The starting design was a 79-residue minibinder with two helices, the first lying along a helical, largely acidic face of its target, a DUF4148 domain-containing protein from Nitrospirota.

Target sequence: MKQVMWGAALLSVCATSLVFAQAETPRIDQRQANQEKRIDQGIAGGQLNEREATRLNNQQEHVNKMEDKAKSDGVVTKKERARISHAQDRTSRHIARQKHDR

Starting binder: SPNLTALMILIRLFIRRTARSLKKMGSILERLAAGEDPEETLKELEKAIRDLEEMVRESMAEIMEYAEKAKKEIKRENQ

Predicted starting complex, target first:
Amino acid sequence: MKQVMWGAALLSVCATSLVFAQAETPRIDQRQANQEKRIDQGIAGGQLNEREATRLNNQQEHVNKMEDKAKSDGVVTKKERARISHAQDRTSRHIARQKHDR
Amino acid sequence: SPNLTALMILIRLFIRRTARSLKKMGSILERLAAGEDPEETLKELEKAIRDLEEMVRESMAEIMEYAEKAKKEIKRENQ
Repeated sequence: MKQVMWGAALLSVCATSLVFAQAETPRIDQRQANQEKRIDQGIAGGQLNEREATRLNNQQEHVNKMEDKAKSDGVVTKKERARISHAQDRTSRHIARQKHDR
Repeated sequence: SPNLTALMILIRLFIRRTARSLKKMGSILERLAAGEDPEETLKELEKAIRDLEEMVRESMAEIMEYAEKAKKEIKRENQ
């Protein structure tokens, strides 16, 4: 029974992933996931108030939109990667400041 | 309405994190189909599945917590 459920889960993940397959940016994706986790933890742990959480979420969403736009052509250039990386650096520093300035 | 704002942000974060996890799994599945280091690639897939399950469980617990707080907040404002 567990193996049948895992088989169904794998098929569903595979089908979903094929629909969403775009230009691969694994480092950018991992960094975005890390920043999103840091914001989530800051909200849940009370280190970020409403205003701070809104600003960080908006900043993170801006980077998400940069990534989405860069991927819309099917190829992410070195220049686009650099711009996204710099935006991720700014977000990471901003999260650290907001959590420490409590 | 600070609890409603937090809830909406947590939901947005959950959607983005889930989408990234599924994309990562798709890449692992492509490497497995290509025959690239199958034993190690299967270990990566297993870990990615476990990480997704943990993330979903944790995120849903937080979302439910803030949904309940937001409902109580709205109820008090309407009294």

All structures and binding changes here were computed, and none was measured at the bench.

On helix 1 of the binder, Ile9, Leu10 and Leu13 covered a patch around target Ile39 and Ile43. Further along, Arg16, Arg17 and Arg20 formed salt bridges with target carboxylates. From helix 2, Tyr66 hydrogen-bonded to the backbone of target Ile43, while Glu62 sat near the similarly charged target Asp40.

The first variant was I9A+L13Q+K23I+I49F. Ile9 had rested on target Ile43, Ala53 and Asn57, and Leu13 on target Glu36, Ile39 and Asp40. Lys23 lay near target Lys71, and Ile49 had no lasting partner. The set was computed to be strongly unfavorable. No reliable pose emerged. Stripping two hydrophobic contacts may have contributed, but the edits cannot be separated.

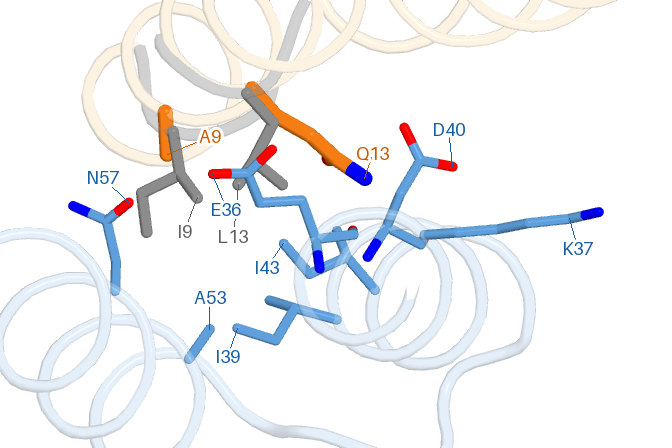
L13Q+I9A overlaid on the earlier pose near target Ile39, Ile43 and Asn57, with old side chains gray, new ones orange and target residues blue. Dashes in these pictures mark polar contacts in a single prediction; the text counts only contacts that most of the models share.

I9L alone changed the residue lying against target Ile43, Ala53 and Asn57. This too was computed to be highly unfavorable, and the binder could not be placed with confidence. Leucine is similarly hydrophobic, so its different branching may have fitted poorly in this background.

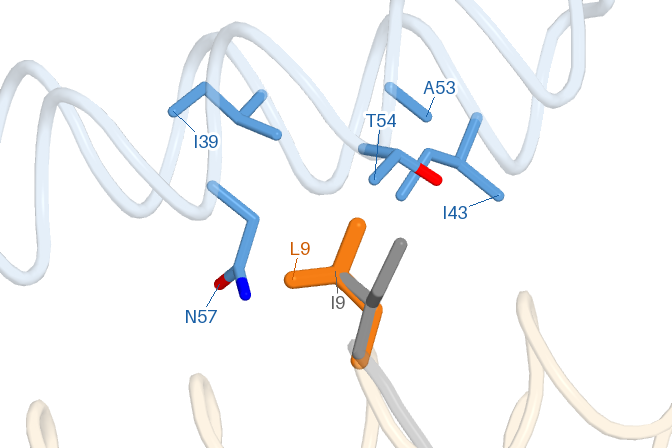
I9L overlaid on the earlier pose, beside target Ile43, Ala53 and Asn57.

In R12K+M25I, Arg12 had only grazed target Asn57 and Glu61, and Met25 made no consistent contact. The pair was computed to be favorable and became the current lead. Lys12 grazed the same residues, and Ile25 stayed out of contact. Binder Ile9 added packing on target Thr54, while Thr5 lost its hydrogen bond to target Glu50. These small shifts do not explain the gain.

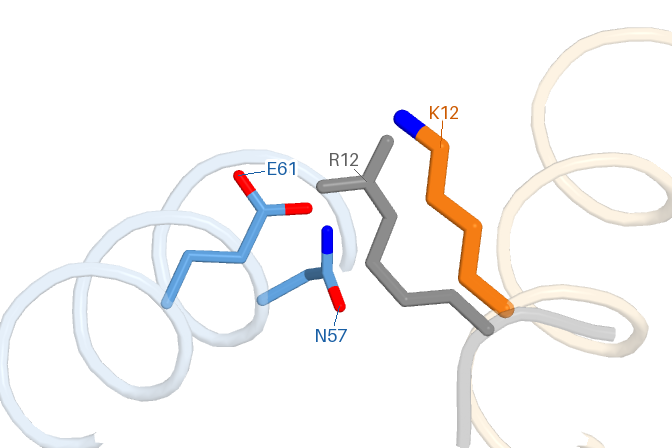
R12K beside target Asn57 and Glu61.

K23I replaced a lysine that, in the current lead, just brushed target Leu18. The computed effect was very unfavorable. Ile23 found no stable partner, and the binder adopted another pose. Losing a positive charge near an acidic target might matter, though the local contacts offer no clear explanation.

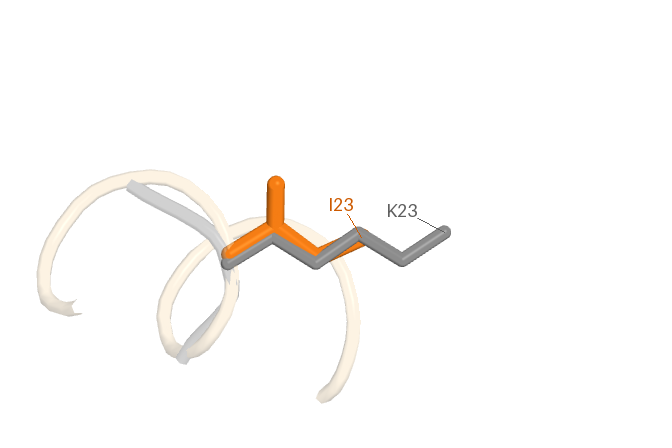
K23I, with the old binder overlaid on the new pose.

Next came K12Y+R17A+L22R+S59A. Arg17 had leaned on target Glu36 and Lys37 and paired with target Asp40. The others made glancing contacts: Lys12 with target Asn57 and Glu61, Leu22 with target Leu18, and Ser59 with target Asp40. The combination was computed to be strongly unfavorable. Without a dependable pose, no single edit could be blamed.

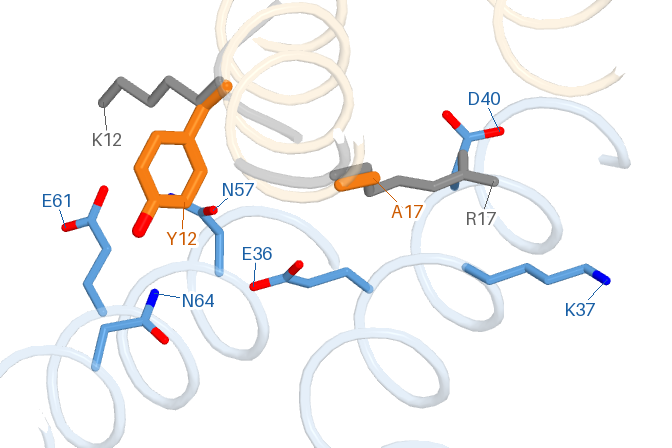
K12Y+R17A overlaid on the earlier pose, near target Glu36, Asp40 and Glu61.

R20K altered an arginine that bridged to target Asp29, Glu36 and Glu67, lay against target Gln32 and Ala33, and hydrogen-bonded to target Asn64. It was computed to be unfavorable by a wide margin. The binder sat differently, with Lys20 against target Glu61. Lysine keeps the charge, but probably cannot span several partners as arginine's broad guanidinium group can.

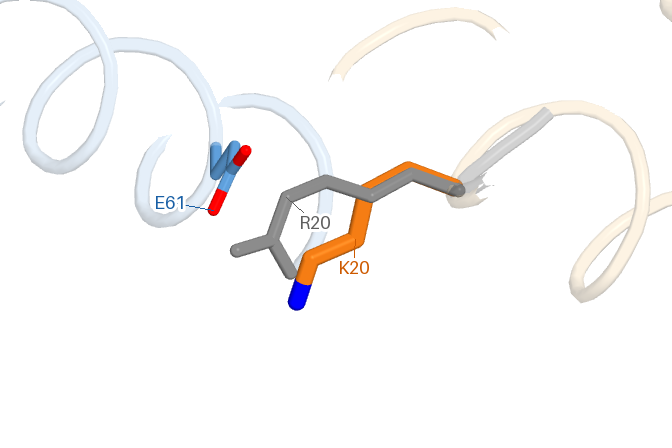
R20K near target Glu61, with the old binder overlaid on the new pose.

A6L enlarged a helix 1 residue that scarcely reached target Ile43. This edit was computed to be favorable and joined the current lead. Leu6 settled against target Ile43 and Glu50, probably extending the hydrophobic patch into space that alanine had left empty.

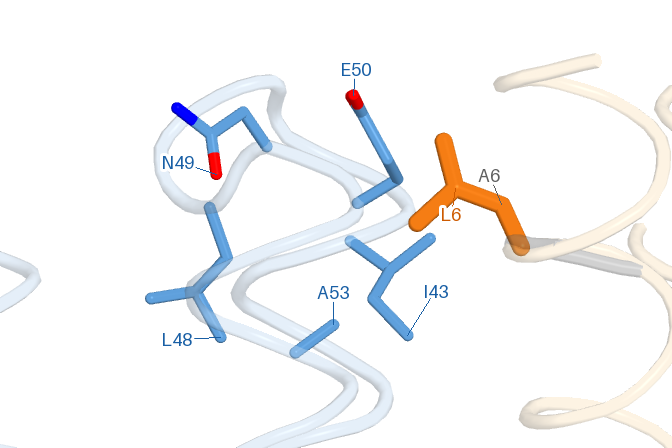
A6L near target Ile43 and Glu50, with the old binder overlaid on the new pose.

R16K+R20K exchanged two arginines. Arg16 had formed salt bridges with target Glu36 and Glu61 and a hydrogen bond with target Asn57, while Arg20 held its network around target Asp29 and Glu67. The result was computed to be sharply unfavorable. Lys16 kept both salt bridges but lost the hydrogen bond, and Lys20 retained only target Glu36. Given the earlier R20K variant, position 20 was the likelier cause.

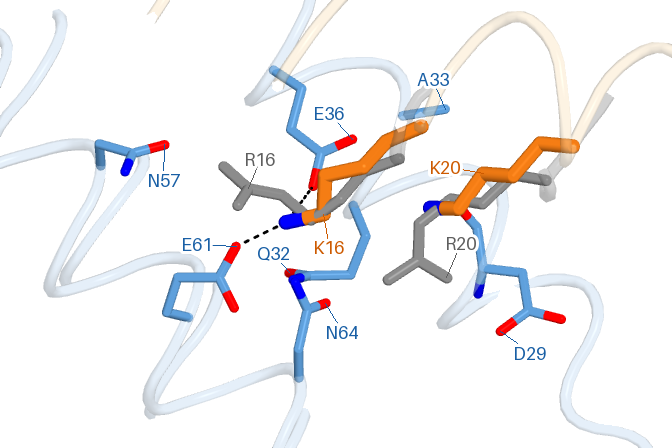
R16K+R20K among target Asp29, Glu36, Asn57 and Glu61.

L13I+R16Q+E58D+E62S involved both helices. Leu13 had covered target Glu36, Ile39 and Asp40, and Arg16 had paired with target Glu36 and Glu61. Glu58 had no regular contact, while Glu62 touched target Ala44 close to target Asp40. Together they were computed to be about neutral and were not kept. Ile13 lost target Asp40, and Gln16 made no salt bridges. However, Ser62 hydrogen-bonded to target Asp40 and Thr5 regained its bond to target Glu50, so gains may have offset losses.

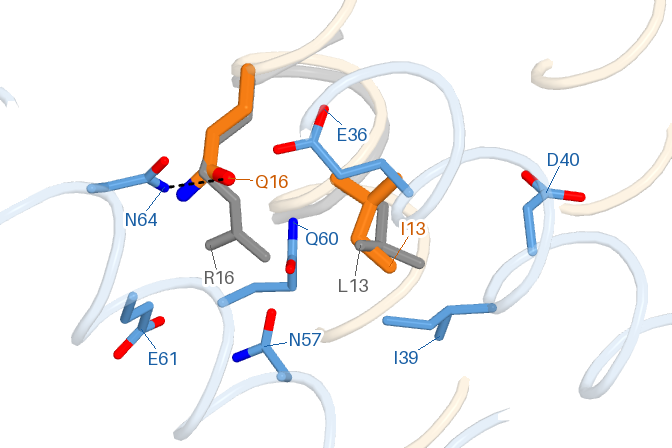
L13I+R16Q near target Glu36, Ile39, Asp40 and Glu61.

L13R put a charge where leucine lay over target Glu36, Ile39 and Asp40. It was computed to be heavily unfavorable. Arg13 nevertheless formed salt bridges to both acids and a hydrogen bond to target Asn57, although binder Lys23 lost its bridge to target Asp29. The cost of burying a large charged group beside target Ile39 plausibly outweighed the added contacts.

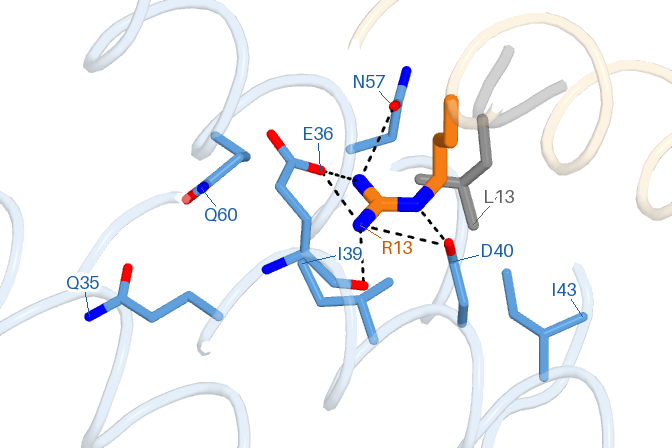
L13R among target Glu36, Ile39, Asp40 and Asn57.

L6Y swapped the leucine on target Ile43 and Glu50 for an aromatic residue. The change was computed to be strongly unfavorable. Tyr6 kept those partners, reached target Asn49 and hydrogen-bonded to the backbone of target Leu48 and Glu50. Meanwhile, binder Glu62 and Tyr66 lost their packing on target Ala44 and Ile43, respectively, suggesting that the ring disturbed the seating of helix 2.

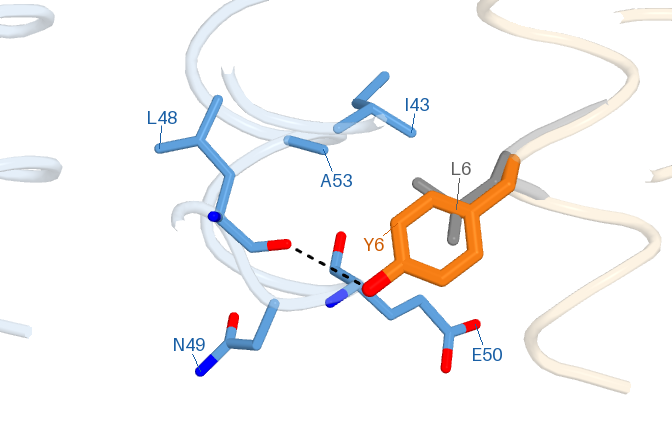
L6Y near target Ile43, Asn49 and Glu50, with the old binder overlaid on the new pose.

In T5N+M60I+E62N+K72E, Thr5 had touched target Glu50, and Glu62 had rested on target Ala44 near target Asp40. Met60 and Lys72 had no persistent contacts. This variant was computed to be favorable and became the current lead. Asn5 hydrogen-bonded to target Glu50 and Thr54, and Asn62 to target Asp40, while the other two stayed out of contact. New hydrogen bonds and relief of charge repulsion are plausible reasons, although no edit was tested alone.

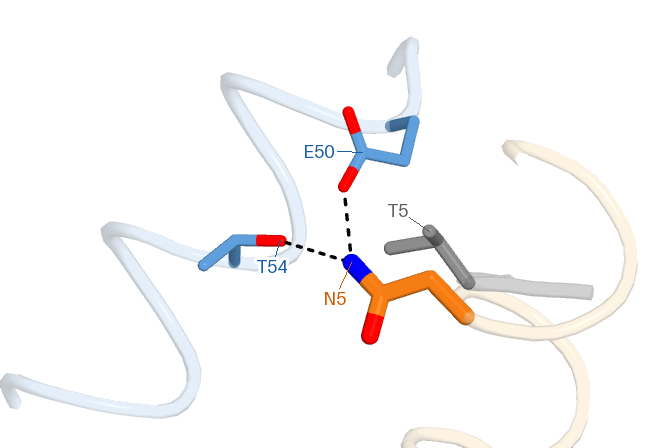
T5N beside target Glu50 and Thr54.

L6I changed the branching of the side chain on target Ile43 and Glu50. It was computed to make little difference, and Leu6 stayed. Ile6 kept both partners, suggesting that either medium-sized aliphatic residue suits this spot.

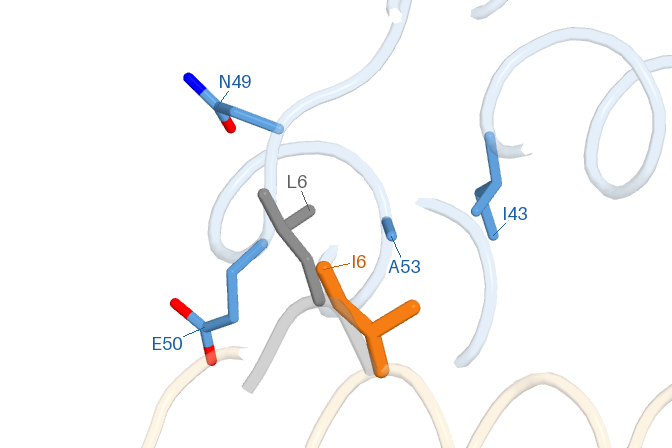
L6I beside target Ile43 and Glu50.

R17V replaced the arginine that lay along target Glu36 and Lys37 and bridged to target Asp40. The computed effect was roughly neutral, leaving the current lead unchanged. Val17 preserved the packing without the salt bridge, and binder Lys24 gained a hydrogen bond to target Gln30. That bridge therefore seemed dispensable.

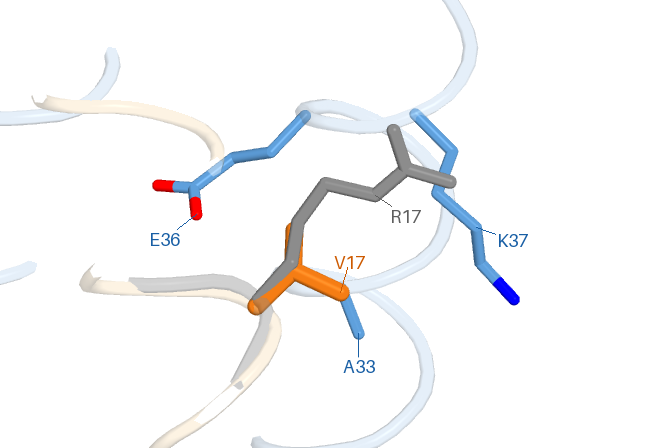
R17V near target Glu36 and Lys37, with the old binder overlaid on the new pose.

I9S shortened the residue contacting target Ile43, Ala53, Thr54 and Asn57. It was computed to be essentially neutral and was not adopted. Ser9 made only a backbone hydrogen bond to target Asn57. Binder Asn5 also lost both hydrogen bonds, and Lys12 lost a salt bridge to target Glu61. The contacts do not explain this tolerance, though edits acquired since I9L may have reduced the reliance on position 9.

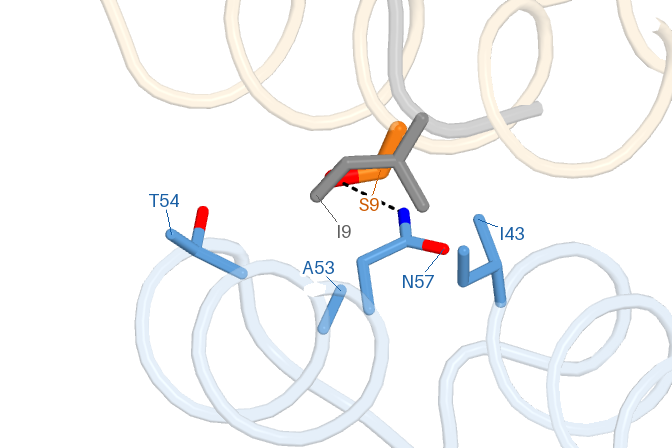
I9S near target Ile43, Ala53, Thr54 and Asn57.

I9E placed an acid at the same site, against target Ile43, Ala53, Thr54 and Asn57. Again the outcome was computed to be about neutral, and Ile9 remained. In a shifted pose, Glu9 left target Ile43 but hydrogen-bonded to target Thr54 and Asn57. That perhaps compensated for the salt bridges lost by binder Lys12 and Lys23.

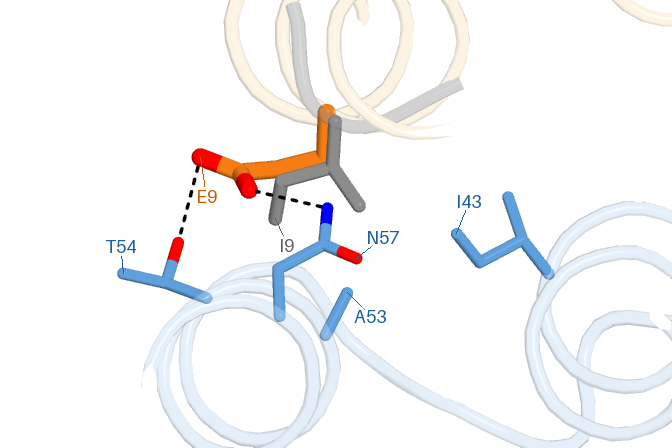
I9E near target Ile43, Ala53, Thr54 and Asn57.

P2N+L13K+R16H+R17H ran along helix 1. Pro2 had touched target Glu50, and Leu13 the patch around target Ile39. Arg16 had bridged to target Glu36 and Glu61, and Arg17 to target Asp40. The set was computed to be severely unfavorable and gave no trustworthy pose. A charge at position 13 echoed L13R, but the mostly uncharged histidines could also have contributed.

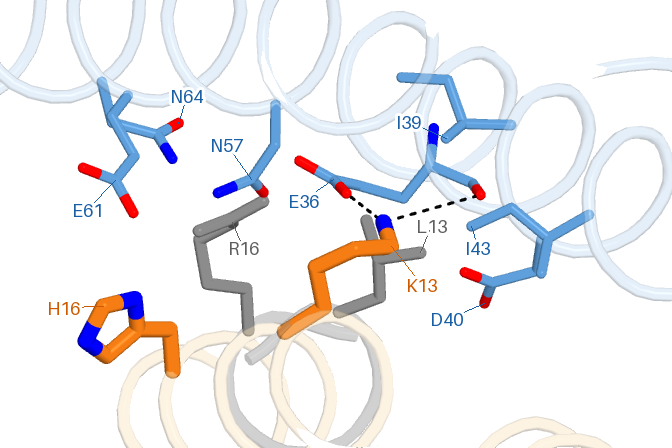
L13K+R16H near target Glu36, Ile39, Asp40 and Glu61.

R20D reversed the charge of the residue that paired with target Asp29 and Glu67 and contacted target Gln32 and Asn64. It was computed to be unfavorable. Asp20 sat near target Glu36, and binder Lys12, Arg16 and Lys23 each lost a salt bridge. Since lysine had also fared poorly here, loss of arginine's network is a better general explanation than repulsion alone.

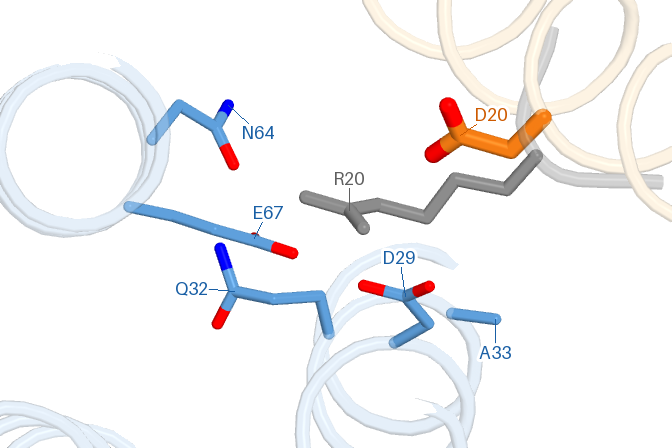
R20D among target Asp29, Gln32, Asn64 and Glu67.

The best design overall carried T5N+A6L+R12K+M25I+M60I+E62N+K72E. Its binding was computed to be far more favorable than that of the start, with a confidently predicted interface.

Final binder: SPNLNLLMILIKLFIRRTARSLKKIGSILERLAAGEDPEETLKELEKAIRDLEEMVRESIANIMEYAEKAKEEIKRENQ

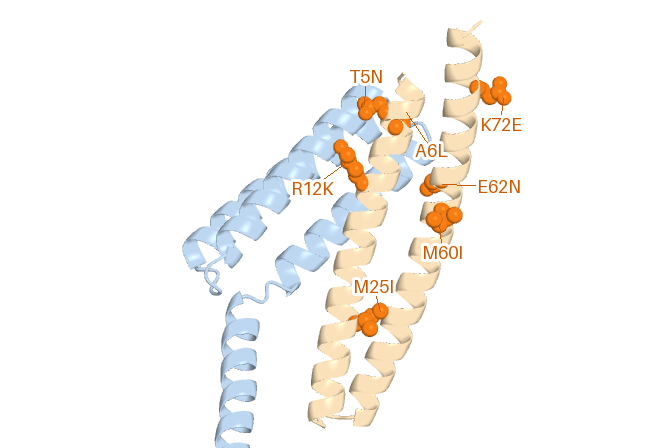
The final complex, with the target pale blue, the binder pale orange and side chains that differ from the start as orange spheres.

For this target, the predictions favor a helix with aliphatic residues over target Ile39 and Ile43 and basic residues facing the neighboring acids. On the binder, the clearest preferences are arginine at 20, leucine or isoleucine at 6, and an aliphatic residue at 13, with Lys23 also worth keeping. Asparagine at 5 and a neutral hydrogen-bonding residue at 62 look helpful, though they were only tested alongside other edits. Binder Leu10 and Tyr66 also contact target Ile43 but were never varied.

Binder position 17 accepted valine, and 16 accepted glutamine in one combination. Position 9 tolerated serine and glutamate in the final background, yet leucine fared badly in the first, so isoleucine remains the cautious choice. The predictions argue against a positive charge at 13, tyrosine at 6, isoleucine at 23, and either lysine or aspartate at 20.